User: The target is the S-protein homolog from Erythranthe guttata.

Target sequence: MASEKRKCIITPKYTIYVANSLPSDSPQLRLHCASKDDDLGFHNLTTGQIFKWDFCNSYIQNTLFFCHLWWGSKDRAFVVFSSKHRNECFSHSCYWEADPEGILFDGVYPPQILVKYYDWKNASGI

Starting minibinder sequence: NKFLEILDSVSPKKQSEIFKLMLEALEASEDEEETADQIQEIMDKAESADELLDMLKDLKKKLQ

Predicted starting complex, target first:
């Protein structure tokens, strides 16, 4: 069976990437991503793996995807895409990378210049 | 991870309700980054599915 590609007739198609760049001898990256319309489920990634999906950005409704990432005792939940900030994804690609320093972003794929957007949080919290 | 333990302990319907409340709070917010941090704090603090749902409902009300 050929995989189905989403076709956006009038609106731009965006592709979101969440990549595991964590040490291969550390816990796997677990992630859960969803929007109000699409629950993408839970996934475990080994080092070097990328979870990706595409969607049609609406000009009428705000499209928002939220992800929660876990790395051993650390985690981080964050907005991975919002129509309000779509301009940060310059090539209609939004690349996120889990790194020991935190969660890094580039608005092009393949990434050119990664910038840290978020720190990991300890599960013990506040 | 307590949040994952909560999810594993409840029905798919309750799992969907939890995620729906999170997304609704983010849609209602004027500051999506701040709201995501508040959701993170709720996930870190909640000790049961009922407590998690109550905290998320309260967050959504405050954002209206």
């Amino acid at each position: 069976m050929a995989s189905e590609k989403r076709k956006c007739i009038i609106t731009p198609k965006y592709t979101i990437y969440v990549a595991n760049s964590l040490p291969s001898d550390s816990p796997q990256l677990r992630l859960h991503c969803a929007s109000k319309d699409d629950d993408l489920g839970f996934h475990n990634l080994t080092t070097g793996q990328i979870f990706k999906w595409d969607f049609c950005n609406s000009y009428i409704q705000n499209t928002l995807f939220f992800c929660h990432l876990w790395w051993g005792s650390k985690d981080r939940a964050f907005v991975v895409f919002s129509s309000k900030h779509r301009n940060e994804c310059f090539s209609h690609s939004c690349y996120w990378e889990a790194d020991p320093e935190g969660i890094l972003f580039d608005g092009v794929y393949p990434p050119q210049i990664l910038v840290k957007y978020y720190d990991w949080k300890n599960a013990s919290g506040i | 991870n307590k949040f994952l333990e909560i999810l594993d302990s409840v029905s798919p319907k309750k799992q969907s309700e939890i995620f729906k409340l999170m997304l609704e709070a983010l849609e209602a917010s004027e500051d999506e980054e701040e709201t995501a941090d508040q959701i993170q704090e709720i996930m870190d603090k909640a000790e049961s599915a009922d407590e998690l749902l109550d905290m998320l409902k309260d967050l959504k009300k405050k954002l209206q």

All structures and binding effects here are computed predictions that experiments would still have to confirm.

The first step swaps the binder's Ala28 to Leu, in helix 2, where alanine has no steady target contact. Which way does binding move, if at all?

Expert: Sharply downward, by prediction. The variant has no reliable docked position, and the contacts don't explain why. The larger side chain may disturb the binder's own packing.

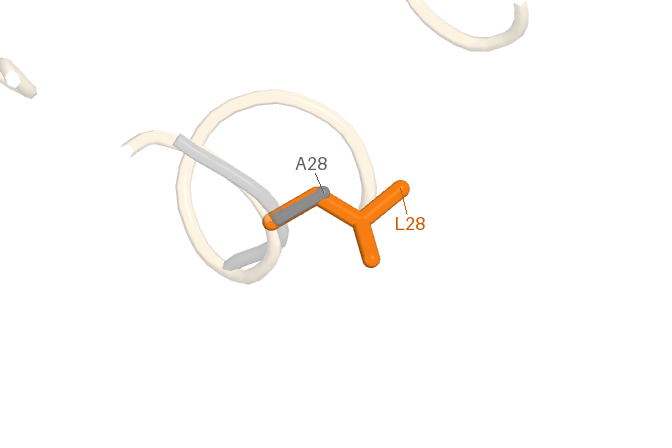
Ala28 to Leu is overlaid on the earlier pose, old side chain gray and new orange, with no target residue (blue in these close-ups) near enough to draw. Throughout, dashed lines are the polar contacts of just the one model drawn; the text goes by what most predictions agree on, which may be fewer bonds.

User: Binder Leu23, in helix 2, rests against the target's Ala34, Ser35 and Lys36. Would swapping Leu23 to Ile make binding suffer?

Expert: No, predicted binding improves greatly, and this becomes the current lead. Ile23 keeps Ser35 and Lys36 but leaves Ala34. Its earlier branching may fit this target loop better, though the contacts alone don't explain the gain.

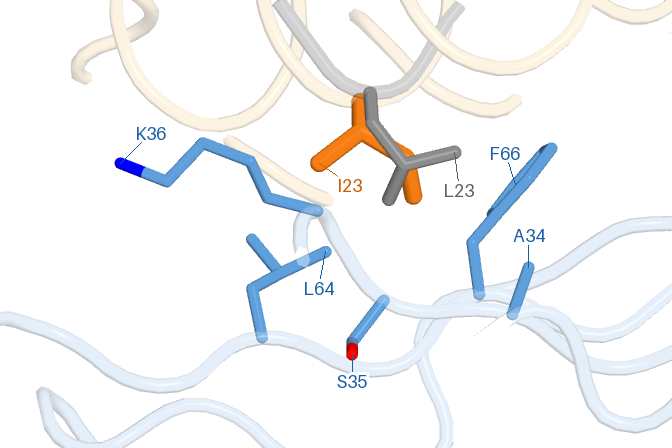
Leu23 to Ile is shown with target Ala34, Ser35, Lys36, Leu64 and Phe66.

User: Binder Leu4 touches target Trp70, Leu26 sits against Leu64, Phe66 and Val79, Glu27 pairs with Lys36, and Glu33 hydrogen-bonds to Tyr118. Tell me what Leu4 to Ile, Leu26 to Trp, Glu27 to Ala and Glu33 to Asp together do to affinity.

Expert: They lower predicted affinity steeply, leaving no dependable pose. Tryptophan could crowd the hydrophobic patch, but no single swap can be blamed.

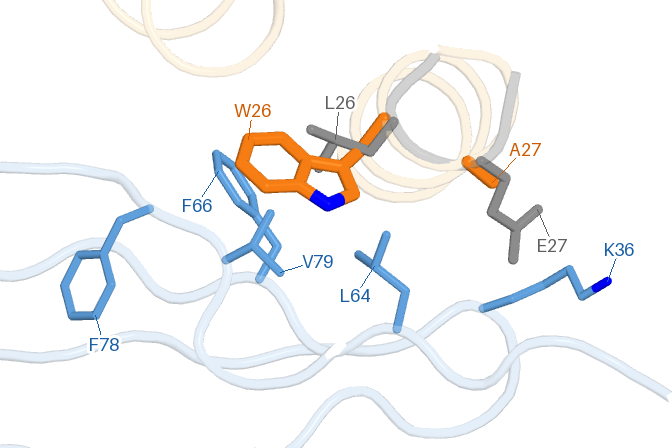
Leu26 to Trp and Glu27 to Ala are overlaid on the earlier pose beside target Lys36, Leu64, Phe66, Phe78 and Val79.

User: Binder Gln40, in helix 3, hydrogen-bonds to target Asp75 and the Ala77 backbone, and touches Arg76 and Lys121. Summarise the consequence of Gln40 to Met.

Expert: Greatly reduced binding is predicted. Met40 lies against Arg76 and Ala77 without those hydrogen bonds, and the binder's Glu33 loses its bond to Tyr118. In this setting, nothing seems to compensate for the lost polar contacts.

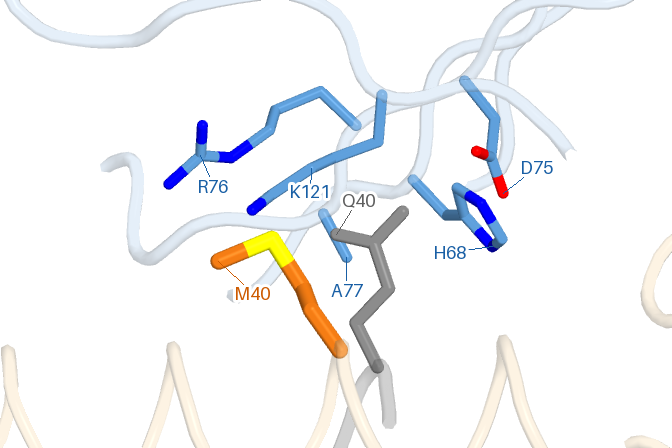
Gln40 to Met is shown with target His68, Asp75, Arg76, Ala77 and Lys121.

User: Binder Leu26 covers the target's Leu64, Phe66 and Val79. Could you help me understand how Leu26 to Phe affects recognition?

Expert: Predicted recognition suffers badly, and the binder's placement becomes uncertain. Phenylalanine is hydrophobic too, so the likely trouble is a rigid ring where leucine fits snugly.

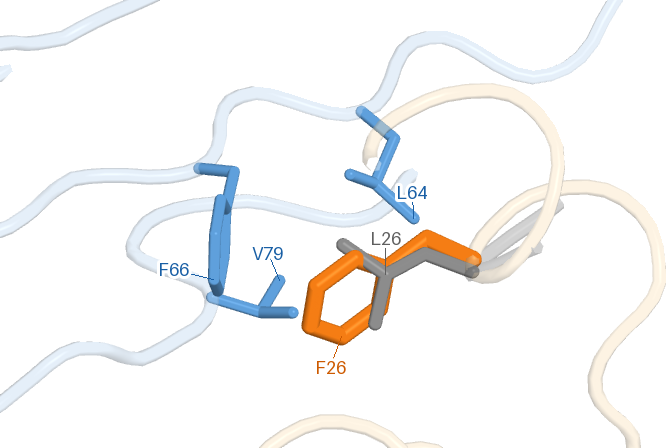
Leu26 to Phe is overlaid on the earlier pose beside target Leu64, Phe66 and Val79.

User: Binder Glu33, in helix 3, leans on target Tyr118 and hydrogen-bonds to it. Can Glu33 to Asp alone be regarded as beneficial?

Expert: No, it is predicted to be strongly detrimental. Asp33 keeps both interactions, so the contacts don't account for it. The shorter side chain may reach only with strain, and aspartate suits helices less well.

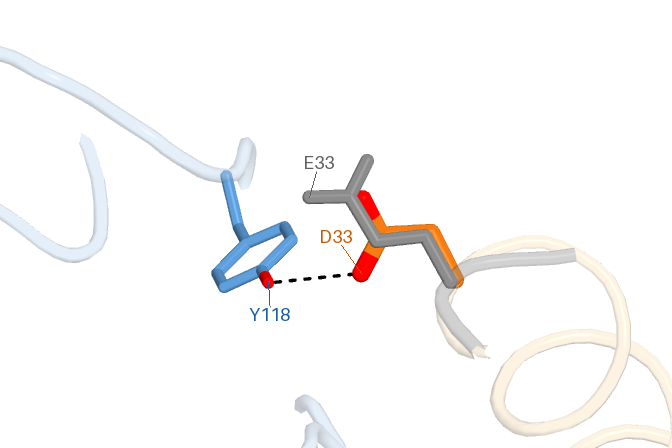
Glu33 to Asp is shown with target Tyr118.

User: Binder Asp44, in helix 3, sits close to the target's Asp75. In what direction would Asp44 to Tyr move binding?

Expert: Upward in the prediction, and Tyr44 joins the current lead. It hydrogen-bonds to target Asp75 and the Asn122 backbone, and lies against Lys121, Ala123 and Gly125. Here, replacing a repulsion between acids with a hydrogen-bonding ring probably helps.

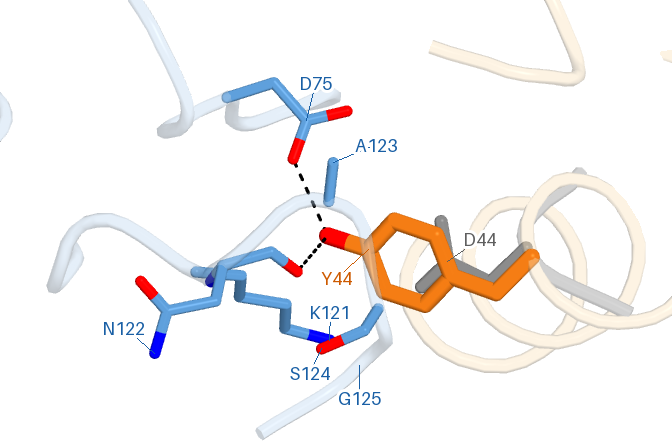
Asp44 to Tyr is shown with target Asp75 and Lys121 through Gly125.

User: Binder Gln40 still bonds to target Asp75 and the Ala77 backbone. With Gln40 to Glu, would binding suffer?

Expert: Yes, it is expected to suffer. Glu40 keeps the backbone bond and gains a salt bridge to target Lys121, but puts a negative charge beside Asp75. That repulsion plausibly outweighs the new pairing.

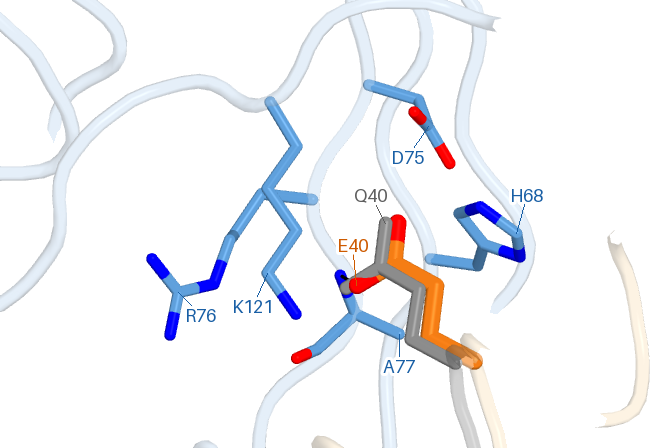
Gln40 to Glu is shown with target His68, Asp75, Arg76, Ala77 and Lys121.

User: Binder Phe3 touches target His68 and Trp70, Glu32 engages Ser82 and Lys84, Ile39 meets Phe66, and Tyr44 bonds to Asp75 and Asn122. What do Phe3 to Leu, Glu32 to Ser, Ile39 to Leu and Tyr44 to Glu do to affinity?

Expert: They lower it greatly, as modelled. Leu39 keeps Phe66, but Leu3 only grazes its partners, Ser32 loses its polar links, and Glu44 meets just target Ser124. The losses probably add up.

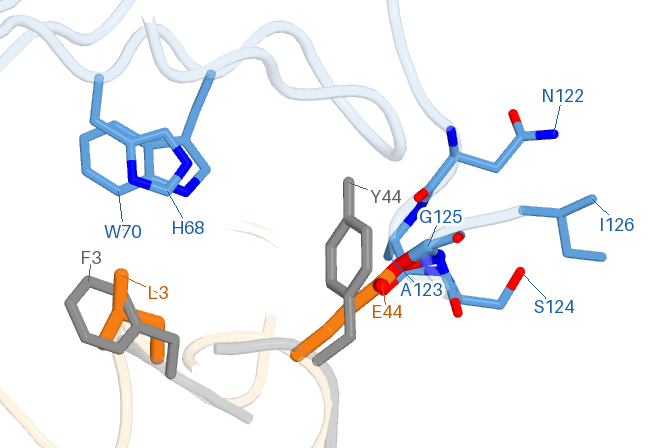
Tyr44 to Glu and Phe3 to Leu are shown with target His68, Trp70 and Asn122 through Ile126.

User: Binder Phe3 and Glu32 have those same partners, Ile23 touches target Ser35 and Lys36, and Asp37 pairs with Arg76 and Lys121. Summarise the effect of Phe3 to Leu, Ile23 to Leu, Glu32 to Gln and Asp37 to Glu.

Expert: Predicted binding is essentially unaltered, and the current lead stays. Leu3 makes faint contact, Leu23 trades Lys36 for Ala34, Gln32 keeps Ser82 without the Lys84 pairing, and Glu37 keeps its salt bridges. Isoleucine's earlier advantage may depend on context or be offset here.

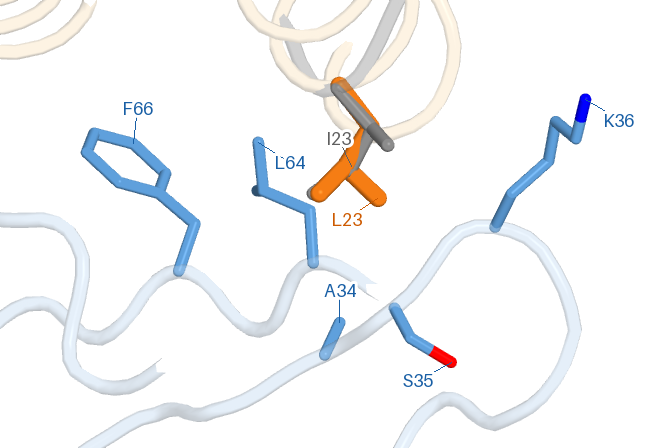
Ile23 to Leu is shown with target Ala34, Ser35, Lys36, Leu64 and Phe66.

User: Binder Met22 touches target Phe66, Gln40 bonds to Asp75 and Ala77, Met43 touches His68, and Leu63 has no steady target contact. How do Met22 to Glu, Gln40 to Met, Met43 to Gln and Leu63 to Asn affect recognition?

Expert: Predicted recognition improves, and all four enter the current lead. Glu22 keeps Phe66, Met40 spans Asp75, Arg76, Ala77 and Lys121, Gln43 skims His68, and Asn63 stays clear. Elsewhere, binder Asn1 gains a hydrogen bond to target Asp75, and Glu27 meets Leu64. Met40 was costly alone, so its new neighbours may matter, but no swap can take the credit.

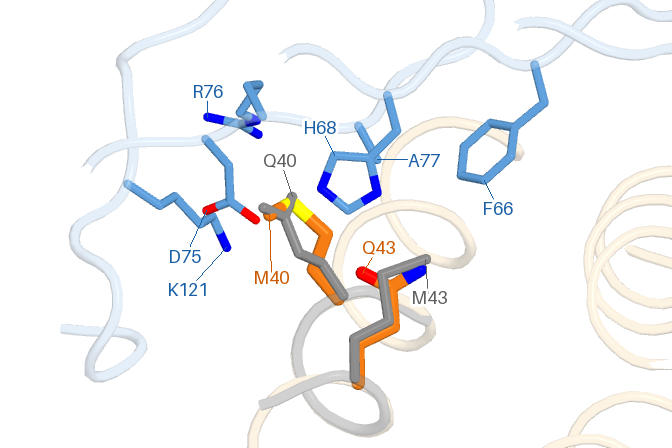
Gln40 to Met and Met43 to Gln are shown with target Phe66, His68, Asp75, Arg76, Ala77 and Lys121.

User: Binder Phe19 touches target His32 and Phe42, Ile23 meets Ser35, Lys36 and Phe66, Glu33 bonds to Tyr118, and Asp37 pairs with Arg76 and Lys121. Are Phe19 to Leu, Ile23 to Leu, Glu33 to Pro and Asp37 to Glu beneficial together?

Expert: No, they are predicted to be very detrimental. Glu37 keeps its pairings, but Leu19 leaves Phe42, Leu23 leaves Phe66, and Pro33 loses the Tyr118 bond. Proline may also distort the helix, though the causes can't be separated.

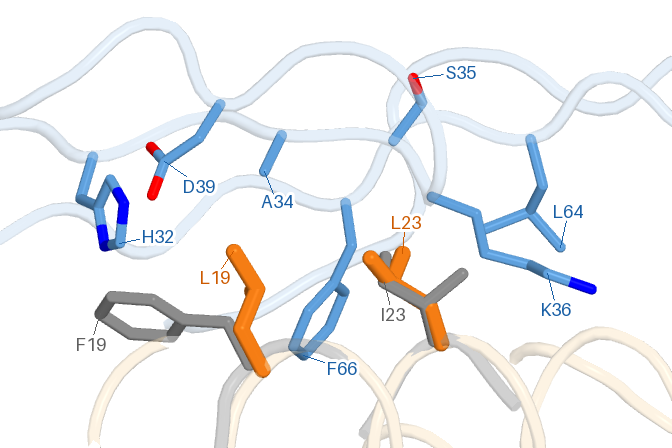
Ile23 to Leu and Phe19 to Leu are shown with target His32, Ala34, Ser35, Lys36, Asp39, Leu64 and Phe66.

User: Binder Tyr44 bonds to target Asp75 and Asn122 and lies against Lys121 and Ala123. Where does Tyr44 to Asp move binding?

Expert: Predicted binding stays about level, so the current lead keeps Tyr44. Asp44 now forms a salt bridge with target Lys121, with no apparent Asp75 repulsion. That may replace what the ring offered, suggesting tyrosine's benefit depends on its surroundings.

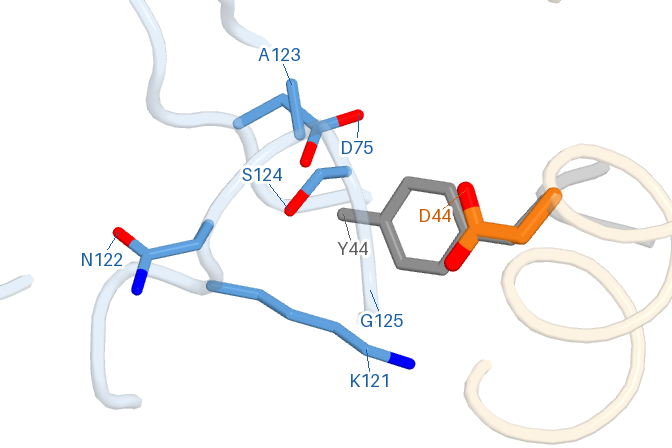
Tyr44 to Asp is shown with target Asp75 and Lys121 through Gly125.

User: Binder Ile23 touches target Ser35, Lys36 and Phe66, Leu26 covers Leu64, Phe66 and Val79, Glu27 meets Leu64, and Asp37 pairs with Arg76 and Lys121. Would binding suffer with Ile23 to Tyr, Leu26 to Val, Glu27 to Gln and Asp37 to Glu?

Expert: Yes, by prediction. Tyr23 exchanges Phe66 for Leu64, Val26 falls short of Val79, Gln27 makes only glancing contacts, and Glu37 keeps its pairings. Poorer coverage of the hydrophobic patch is a possible cause.

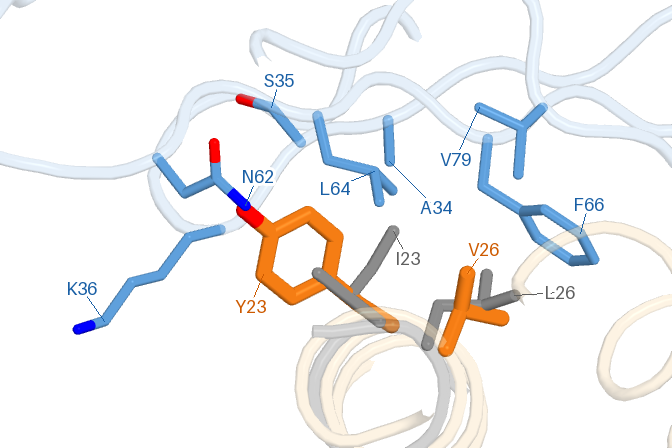
Ile23 to Tyr and Leu26 to Val are shown with target Ala34, Ser35, Lys36, Asn62, Leu64, Phe66 and Val79.

User: Binder Glu22 and Ile23 both touch target Phe66, Met40 spans Asp75 to Ala77 and Lys121, and Gln43 skims His68. Tell me what Glu22 to Arg, Ile23 to Val, Met40 to Asp and Gln43 to Asn do to affinity.

Expert: They lower predicted affinity. Arg22 adds a hydrogen bond to His68, which Asn43 still skims, but Val23 loses Phe66 and Asp40 has only a salt bridge to Lys121. The new polar links seemingly fail to repay the lost packing.

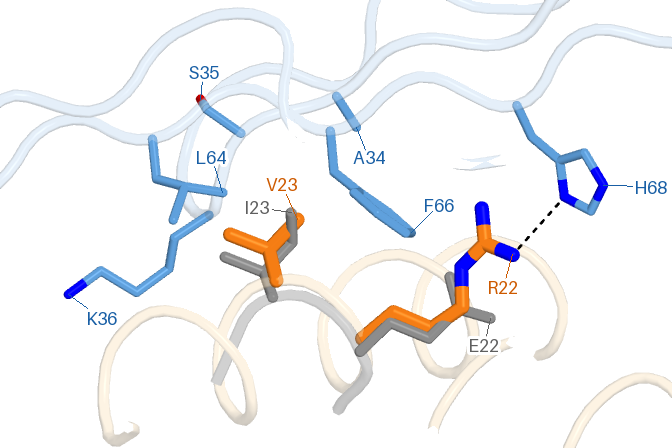
Ile23 to Val and Glu22 to Arg are shown with target Ala34, Ser35, Lys36, Leu64, Phe66 and His68.

User: In the current lead, Leu26 still covers target Leu64, Phe66 and Val79. Summarise the consequence of Leu26 to Phe in this setting.

Expert: Much reduced binding is predicted again. Phe26 reaches the same residues, but binder Glu22 loses Phe66, Glu27 loses Leu64, and Asn1 loses its Asp75 bond. The ring probably nudges its neighbours off the target.

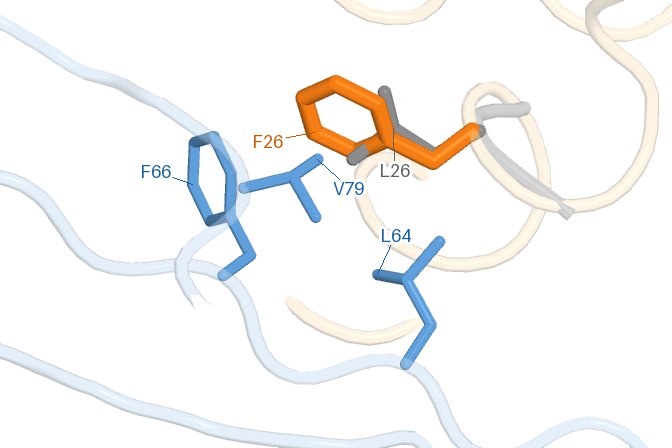
Leu26 to Phe is shown with target Leu64, Phe66 and Val79.

User: Binder Asn1 touches target Trp70 and bonds to Asp75, Glu22 meets Phe66, and Glu27 and Glu32 touch Leu64, with Glu32 also bonding to Ser82. How do Asn1 to Tyr, Glu22 to Asp, Glu27 to Ile and Glu32 to Pro affect recognition?

Expert: Recognition is predicted to suffer. Tyr1 lies against Trp70, Asp75 and Ala123 and bonds to the target's Lys74 backbone, while Asp22 and Ile27 keep their partners. Pro32 loses Ser82 and Leu64, and binder Ser29 loses a backbone bond to target Lys84. Proline may unsettle that turn, although its effect isn't isolated.

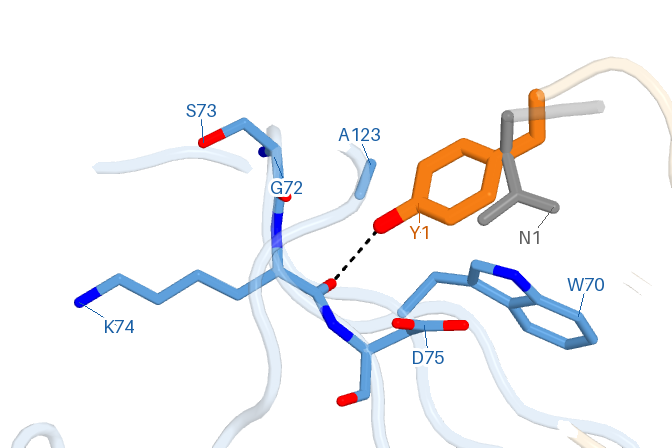
Asn1 to Tyr is shown with target Trp70, Gly72, Ser73, Lys74, Asp75 and Ala123.

User: Which design is best overall, and what does this target want?

Expert: The best carries Met22 to Glu, Leu23 to Ile, Gln40 to Met, Met43 to Gln, Asp44 to Tyr and Leu63 to Asn. It has a confident modelled interface and is predicted to bind far better than the start.

Its sequence is: NKFLEILDSVSPKKQSEIFKLEIEALEASEDEEETADQIMEIQYKAESADELLDMLKDLKKKNQ

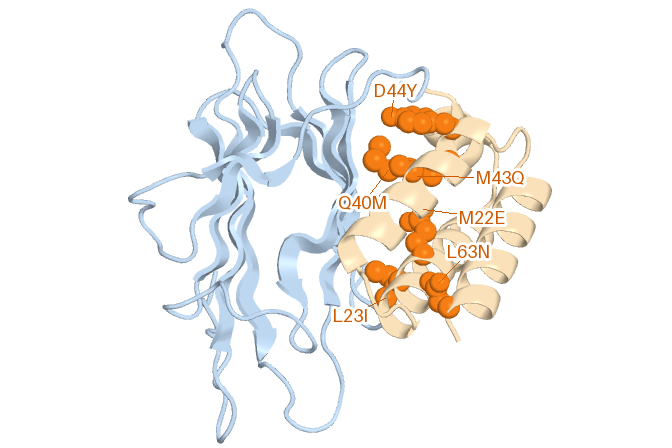
The whole final complex is shown with the target pale blue, the binder pale orange and the side chains that differ from the start as orange spheres.

The predictions favor close-fitting aliphatic side chains over the target's Leu64, Phe66 and Val79, with leucine at binder position 26 and isoleucine at 23 and 39. Binder Phe3 and Phe19 cover target Trp70 and Phe42, though neither is tested alone.

Around that core, they favor binder Glu33 at target Tyr118, an acid at 37 for Arg76 and Lys121, and a hydrogen-bonding side chain at 32 for Ser82. Near target Asp75, context matters: position 40 takes glutamine or, with the accompanying swaps, methionine, while 44 takes tyrosine or an aspartate able to pair with Lys121.

They argue against aromatic rings at 26, leucine at 28, aspartate at 33 and acids at 40, and more tentatively against proline at 32 or 33.